# An antibody Fv against an Actinomycetes carrier domain-containing protein

Target sequence: MQSETQSMIENVARKNLARVLESDVAPGDLDLDTDLAGDYGLTSLNKVVFLMSACDEAGVSLASFTEPDVAGMTTLREVTEALTRHAGEVA

Starting Fv: VH: QVQLVQSGAEVKKPGASVKVSCKAFGYTFTDSAIHWVRQAPGQGLEWVGWIMIRNGKTNYAQKFQGRVTMTRDTSISTAYMELSRLRSDDTAVYYCARDEINIDSMDIWGQGTMVTVSS VL: DIQMTQSPSSVSASVGDRVTIACRASESVGSDLNWYQQRPGKAPQLLIYAASNLHSGVPSRFSGSGSGTDFTLTINSLQPEDFATYYCQQSYSLSRTFGGGTKLEIK

Co-folded model of the target and the binder:
Amino acid sequence: MQSETQSMIENVARKNLARVLESDVAPGDLDLDTDLAGDYGLTSLNKVVFLMSACDEAGVSLASFTEPDVAGMTTLREVTEALTRHAGEVA
Amino acid sequence: QVQLVQSGAEVKKPGASVKVSCKAFGYTFTDSAIHWVRQAPGQGLEWVGWIMIRNGKTNYAQKFQGRVTMTRDTSISTAYMELSRLRSDDTAVYYCARDEINIDSMDIWGQGTMVTVSS
Amino acid sequence: DIQMTQSPSSVSASVGDRVTIACRASESVGSDLNWYQQRPGKAPQLLIYAASNLHSGVPSRFSGSGSGTDFTLTINSLQPEDFATYYCQQSYSLSRTFGGGTKLEIK
């Protein structure tokens, strides 16, 4: 149950990151531990765009995240874990 | 040419509100964010907030939360900042600045709008 | 909020000098640090974005360096038009903050 939910949310996060980066990299080829800002070039405002769409698809409210929470999610792994924690809460 | 043109100077009394406009020219307005930054006479720059033009999402400095509202009208490529319950220490030049969302910087600035609040 | 501290608050230098201005963040901002120049009576202008990238049209005598908490703006071979106030600004947090500014006087 937990790993299936986390796998689904990981796929959501991968898809939405790939869309925002507008690169030819397939969602499955994105590395979970690569730094979003430093290595993938995800700007702070594009991170908001990414999180809005990922939250919508995962059924999580973006309002669940504080500004420090957003700043602290620096990898796809961290985003996936944060979304998974809130997926058990009604958005 | 890319530019931001702001509305003219305002003189207000304490307790009033002011609404400053910022009209964009020469680029795709919806691809950007607009920051508002103020500067009191003789002082440094102070960030007020941003608005993401495509979706209308805003983020305000904590100090202005509850007194500032940022909006936009995409049909006329114009952003607005409204500051309510004005105080004398709100006297400042208010700038709008374009954020190129792909580089997170304020690369084009308006000419500034002087707002004077006198008691 | 992330506090940005600039030093010195003012500096006096001669044409042709090399000037450095420091900016320190209260917590790591990675490379998400911009530099702006404001000439008297004018709006600020972007000089450097992402710590070290020169904005279009900025002369090569300007350079930026640093990451994390410590950043430097360098002006090589100072020119009369460089008389201005310089601001750093972090874009790591959604709530942007500016440094207090460094006034450069050319004498």
């Amino acid at each position: 149950m937990q790993s299936e939910t986390q796998s689904m949310i990981e796929n959501v996060a991968r898809k939405n990151l790939a869309r925002v980066l507008e690169s030819d990299v397939a969602p499955g080829d994105l590395d979970l531990d690569t730094d979003l800002a430093g290595d993938y070039g995800l700007t702070s405002l594009n991170k908001v765009v990414f999180l809005m769409s990922a939250c919508d698809e995962a059924g999580v409210s973006l309002a669940s995240f504080t500004e420090p929470d957003v700043a602290g999610m620096t990898t796809l792994r961290e985003v996936t874990e944060a979304l998974t924690r809130h997926a058990g809460e009604v958005a | 040419q890319v530019q931001l043109v702001q509305s003219g100077a305002e003189v207000k009394k304490p307790g009033a509100s002011v609404k400053v406009s910022c009209k964009a020219f020469g680029y795709t307005f919806t691809d950007s964010a607009i920051h508002w930054v103020r500067q009191a006479p003789g002082q440094g720059l102070e960030w007020v907030g941003w608005i993401m033009i495509r979706n209308g999402k805003t983020n305000y400095a904590q100090k202005f939360q509850g007194r500032v509202t940022m909006t936009r009208d995409t049909s006329i490529s114009t952003a607005y900042m409204e500051l309510s319950r004005l105080r004398s220490d709100d006297t400042a030049v208010y700038y709008c600045a374009r954020d190129e969302i792909n580089i997170d910087s304020m690369d084009i600035w308006g000419q500034g709008t002087m707002v004077t609040v006198s008691s | 909020d992330i506090q940005m501290t600039q030093s010195p608050s003012s500096v006096s230098a001669s044409v042709g000098d090399r000037v450095t201005i420091a900016c320190r963040a209260s917590e790591s901002v990675g490379s998400d640090l911009n530099w702006y120049q404001q000439r008297p009576g004018k709006a600020p202008q972007l000089l450097i974005y992402a710590a070290s990238n020169l904005h279009s049209g900025v002369p090569s005598r300007f350079s930026g360096s640093g990451s994390g908490t410590d950043f430097t703006l360098t002006i090589n071979s100072l020119q009369p038009e460089d008389f201005a106030t310089y601001y750093c600004q972090q874009s790591y947090s959604l709530s942007r903050t500016f440094g207090g500014g460094t006034k450069l006087e050319i004498k």

The target is a carrier domain-containing protein from Actinomycetes, possibly a single domain of it. The site comprises loop residue T43 and helical residues S44, L45, N46, V48, V49, M52, E67 and V70. Binder residues are marked heavy or light, and numbering is sequential along each chain, with no antibody scheme applied.

All structures and binding effects here are computed, not measured. Each step mutates the parent sequence, meaning the best design so far, and its mutations carry forward only if it scores above that parent.

## CDR-H2 and the helical face

Step 1. Heavy M52 rests against target L45, V48 and V49, and heavy K57 against target V48, M52 and L62. What do heavy M52I and K57V do together?

Result: The variant scores above the parent sequence, and both mutations stay. Heavy I52 touches target V48 and V49, while heavy V57 keeps the lysine's partners. Heavy W50 now reaches target V48, light R96 reaches target L45, and heavy N59 replaces light L94 in hydrogen bonding to target E67. Compact, uncharged side chains probably suit this hydrophobic patch, though neither mutation is tested alone.

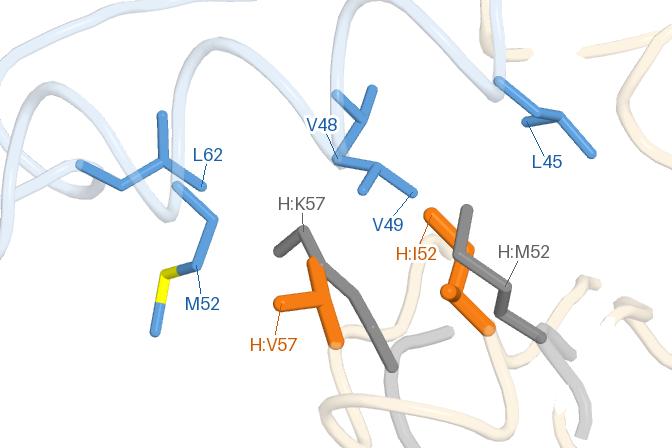
Heavy M52I and K57V beside target L45, V48, V49, M52 and L62, with old side chains gray, new ones orange and target residues blue. In every panel, a dashed line is a polar contact in that particular model; a bond that most other predictions lack is treated as absent in the text.

## The CDR3 loops

Step 2. Heavy D99 touches target L45. Heavy I101 touches target L45 and N46 and makes a backbone hydrogen bond to target T43. Light L94 lies against target S44, V48, E67 and V70. How do heavy D99L, heavy I101S and light L94Y fare?

Result: They score far below the parent sequence. No reliable pose emerges, so contacts cannot explain the drop.

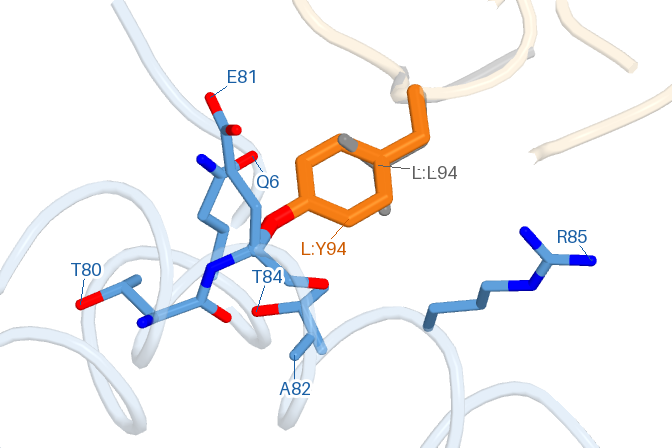
Light L94Y, with the old binder laid onto the new pose, near target Q6, E81, T84 and R85.

Step 3. What if heavy I101, beside target T43, L45 and N46, changes only its branching, through I101L?

Result: This scores above the parent sequence and is kept. Heavy L101 retains the target T43 bond and L45 contact, and trades packing against target N46 for a backbone hydrogen bond. Light L94 regains its bond to target E67 as heavy N59 loses its own. Moving the branch away from the backbone may help the loop settle.

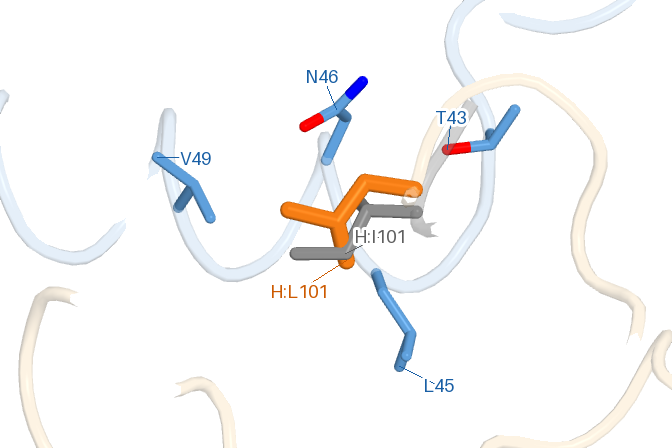
Heavy I101L with target T43, L45, N46 and V49.

Step 4. Light S93 only grazes target E67. What follows from removing its side chain with S93G?

Result: The design falls far below the parent sequence. Light G93 makes a backbone hydrogen bond to target S44, but light L94 loses its target S44 contact and E67 bond. Heavy D104 also loses its bond to the target L45 backbone. Glycine's flexibility may unsettle the loop, so even a residue with little contact can matter.

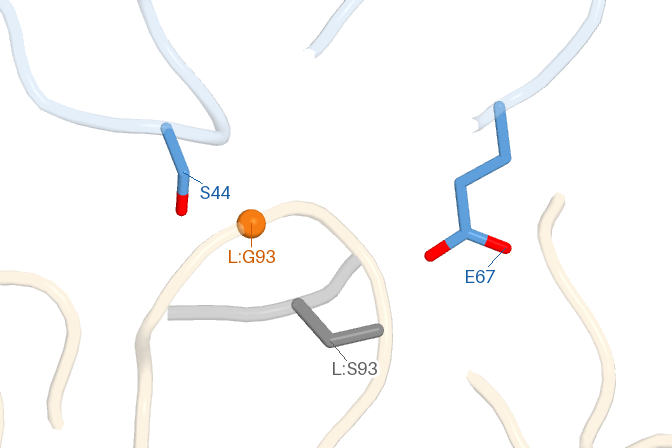
Light S93G with target S44 and E67.

## The heavy loops, from target M52 to T43

Step 5. Heavy N55 brushes target V49 and M52, and heavy N102 brushes target T43 and N46. What is the effect of heavy N55Y with N102S?

Result: The pair scores above the parent sequence and carries forward. Heavy Y55 lies against target M52 and S53, while heavy S102 remains peripheral. The ring's added packing is a plausible cause, although this step does not isolate it.

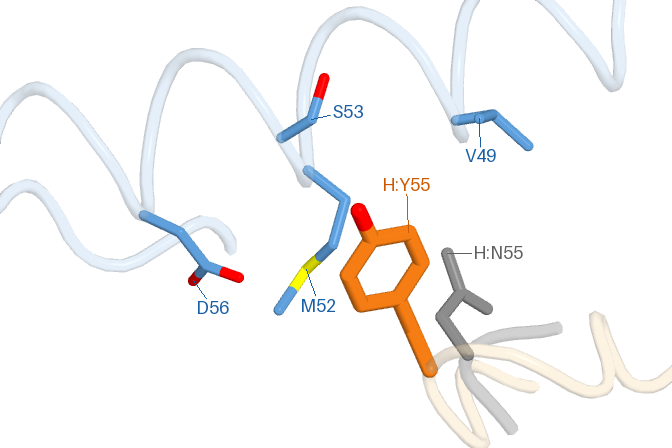
Heavy N55Y with target V49, M52, S53 and D56.

Step 6. With heavy Y55 on target M52 and S53, and heavy D99 on target L45, how do the more hydrophobic heavy Y55F and D99I compare?

Result: They land far below the parent sequence. Heavy F55 meets target V49 and M52, and heavy I99 still touches target L45. Despite some new contacts elsewhere, heavy L101 loses its bond to target N46, and heavy D104 loses its packing and backbone bond with target S44. Heavy D99 may help shape CDR-H3, though the lost tyrosine hydroxyl could also matter.

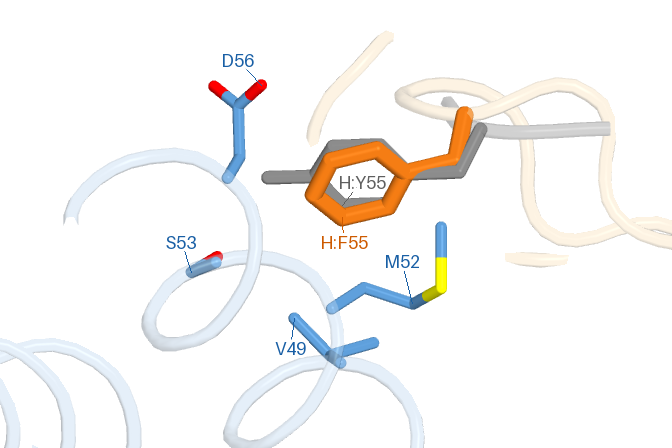
Heavy Y55F with target V49, M52, S53 and D56.

Step 7. Heavy H35 just reaches target L45. What does the larger ring of H35Y bring?

Result: It scores about level with the parent sequence and is not kept. Heavy Y35 does press against target L45, but the extra contact brings no clear predicted benefit.

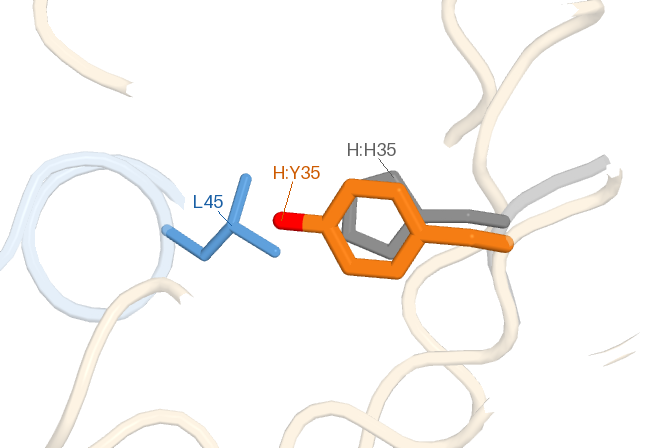
Heavy H35Y with target L45.

Step 8. Heavy I103 skims target T43. How does the more polar I103H fare?

Result: Little changes, and the parent sequence stands. Heavy H103 skims the same residue, suggesting that this position contributes little directly.

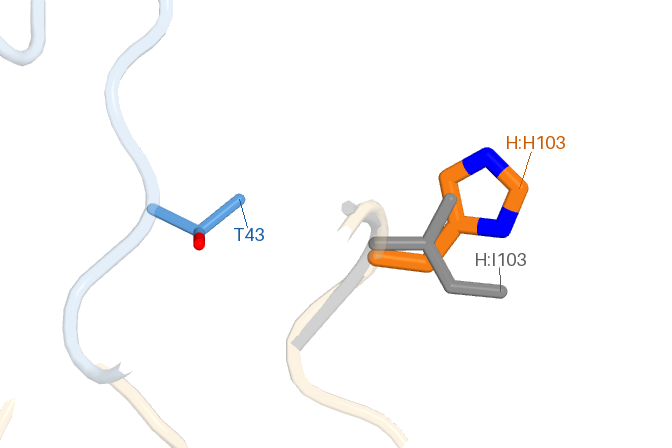
Heavy I103H with target T43.

## Around target S44, L45 and N46

Step 9. Heavy D104 sits against target T43 and S44, hydrogen bonding to the target S44 side chain and the S44 and L45 backbone. Light S95 bonds to target E67. What happens with heavy D104Y and light S95F?

Result: The variant scores far below the parent sequence, and its placement is uncertain. Aspartate suits the exposed backbone amides at the start of a helix, and serine can donate a hydrogen bond to glutamate. Bulky rings probably disrupt one or both arrangements.

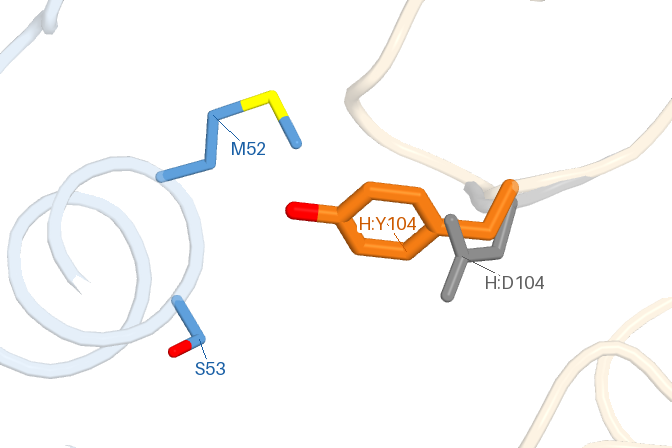
Heavy D104Y, with the old binder laid onto the new pose, near target M52 and S53.

Step 10. Light R96 hydrogen bonds to target S44 and leans on target L45. Where does light R96F place?

Result: It roughly ties with the parent sequence, so arginine stays. Light F96 keeps the target L45 contact without the hydrogen bond. Heavy D104 shifts its packing from target S44 to L45, and heavy L101 loses its target N46 bond. Hydrophobic packing may offset the polar losses.

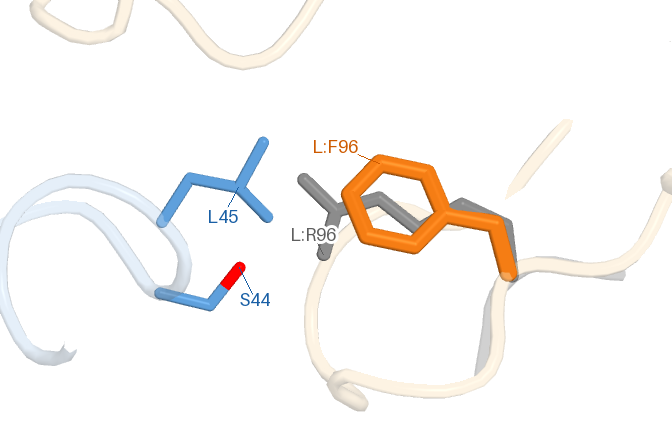
Light R96F with target S44 and L45.

Step 11. Heavy V57 contacts target M52 and L62, and heavy D99 contacts target L45. What do heavy V57F and D99Y produce?

Result: Together they score far below the parent sequence. Heavy F57 meets target V48 and M52, and heavy Y99 adds a hydrogen bond to target N46. However, heavy L101 loses its target T43 bond and L45 contact, and heavy D104 its bond to the target S44 backbone. As in step 6, replacing heavy D99 may disturb CDR-H3, but the two mutations cannot be separated.

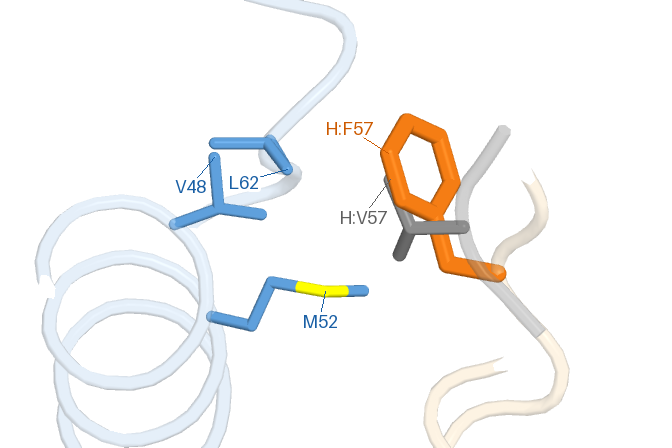
Heavy V57F with target V48, M52 and L62.

Step 12. Heavy S102 lightly touches target T43 and N46, while light V29 has no consistent target contact. What comes of heavy S102N with light V29I?

Result: The design scores about even with the parent sequence, and neither mutation is kept. Heavy N102 hydrogen bonds to target N46, and light I29 stays out of the interface. This near-neutral reversal suggests that heavy N55Y mattered more in step 5.

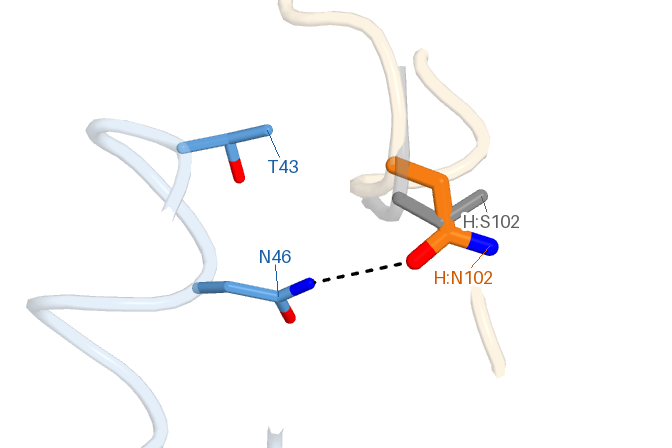
Heavy S102N with target T43 and N46.

## The rim and centre of the interface

Step 13. Heavy Y55 covers target M52 and S53. Heavy S102 grazes target T43 and N46, and heavy I103 grazes target T43. How do heavy Y55I, S102R and I103R fare?

Result: The trio scores above the parent sequence and replaces it. Heavy I55 nestles against target V49 and M52, heavy I52 gains target L45, and heavy V57 loses target M52. Both arginines remain at the fringe. A better aliphatic fit may contribute, as may positive charge near an acidic target, but no single mutation can be credited.

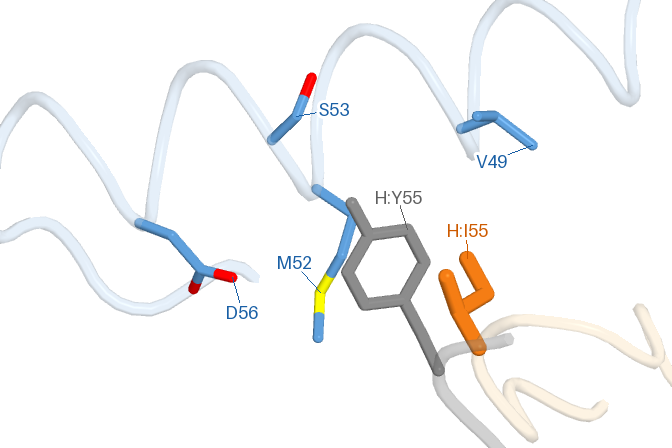
Heavy Y55I with target V49, M52, S53 and D56.

Step 14. Heavy L101 touches target L45 and makes backbone bonds to target T43 and N46. Light L94 contacts target S44, V48 and E67, and light R96 engages target S44 and L45. What do heavy L101Y, light L94N and light R96Y do?

Result: This combination scores far below the parent sequence, and the pose shifts. Heavy Y101 keeps the target N46 bond but moves onto target V49. Light N94 scarcely reaches target S44, and light Y96 bonds to the target L45 backbone. Heavy R54 gains a salt bridge with target D56, while heavy I52 and I55 both lose target V49. The lost hydrophobic fit probably outweighs the new contacts.

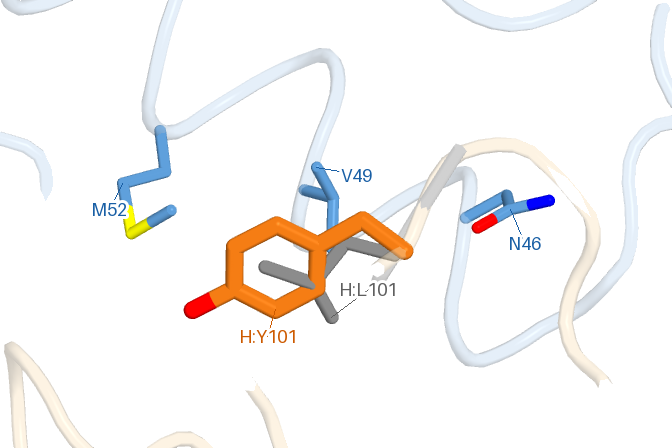
Heavy L101Y, with the old binder laid onto the new pose, near target N46, V49 and M52.

Step 15. Heavy R102 brushes target T43 and N46, heavy R103 brushes target T43, and heavy D104 bonds to target S44 and L45. What follows from heavy R102T, R103Y and D104M?

Result: The design drops far below the parent sequence, with no dependable pose. Losing the aspartate's hydrogen bonds is a likely cause, consistent with step 9, though both arginines are removed too.

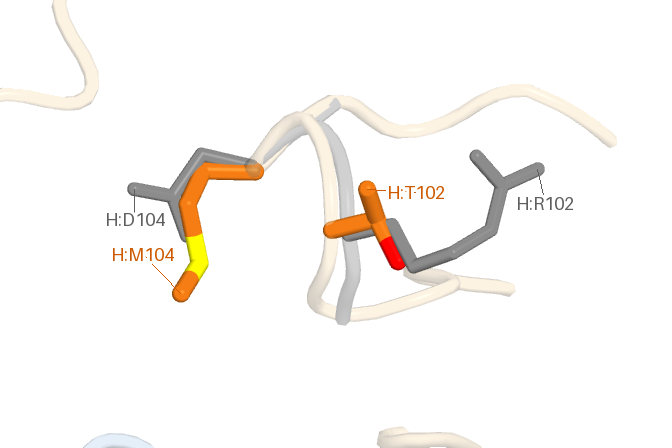
Heavy D104M and R102T, with the old binder laid onto the new pose.

## The whole interface

The best design comes from step 13. It scores far above the start and has a confidently predicted interface. It carries heavy M52I, N55I, K57V, I101L, N102R and I103R, with the light chain unchanged.

Final Fv: VH: QVQLVQSGAEVKKPGASVKVSCKAFGYTFTDSAIHWVRQAPGQGLEWVGWIIIRIGVTNYAQKFQGRVTMTRDTSISTAYMELSRLRSDDTAVYYCARDELRRDSMDIWGQGTMVTVSS VL: DIQMTQSPSSVSASVGDRVTIACRASESVGSDLNWYQQRPGKAPQLLIYAASNLHSGVPSRFSGSGSGTDFTLTINSLQPEDFATYYCQQSYSLSRTFGGGTKLEIK

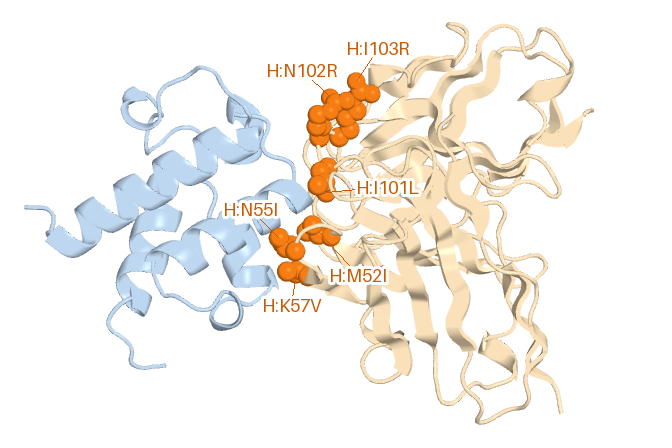
The final complex, with the target pale blue, the binder pale orange and side chains that differ from the start as orange spheres.

The predictions favor hydrophobic cover over target L45, V48, V49 and M52. This comes from heavy W50 and from aliphatic side chains at heavy 52, 55 and 101 and light 94, with valine nearby at heavy 57. At heavy 101, leucine is preferred to isoleucine and makes backbone bonds to target T43 and N46.

They also favor polar partners beside that patch: heavy D104 at target S44 and the L45 backbone, and light S95 and heavy N59 at target E67. Light 96 accepts arginine or phenylalanine, and heavy 35, 102 and 103 allow some variation.

The clearest thing to avoid is glycine at light 93, which scores far below its parent on its own. Every variant replacing heavy D99, heavy D104 or light L94 also scores far below, though always alongside other mutations. The predictions therefore favor keeping these residues, even where a replacement offers a new contact.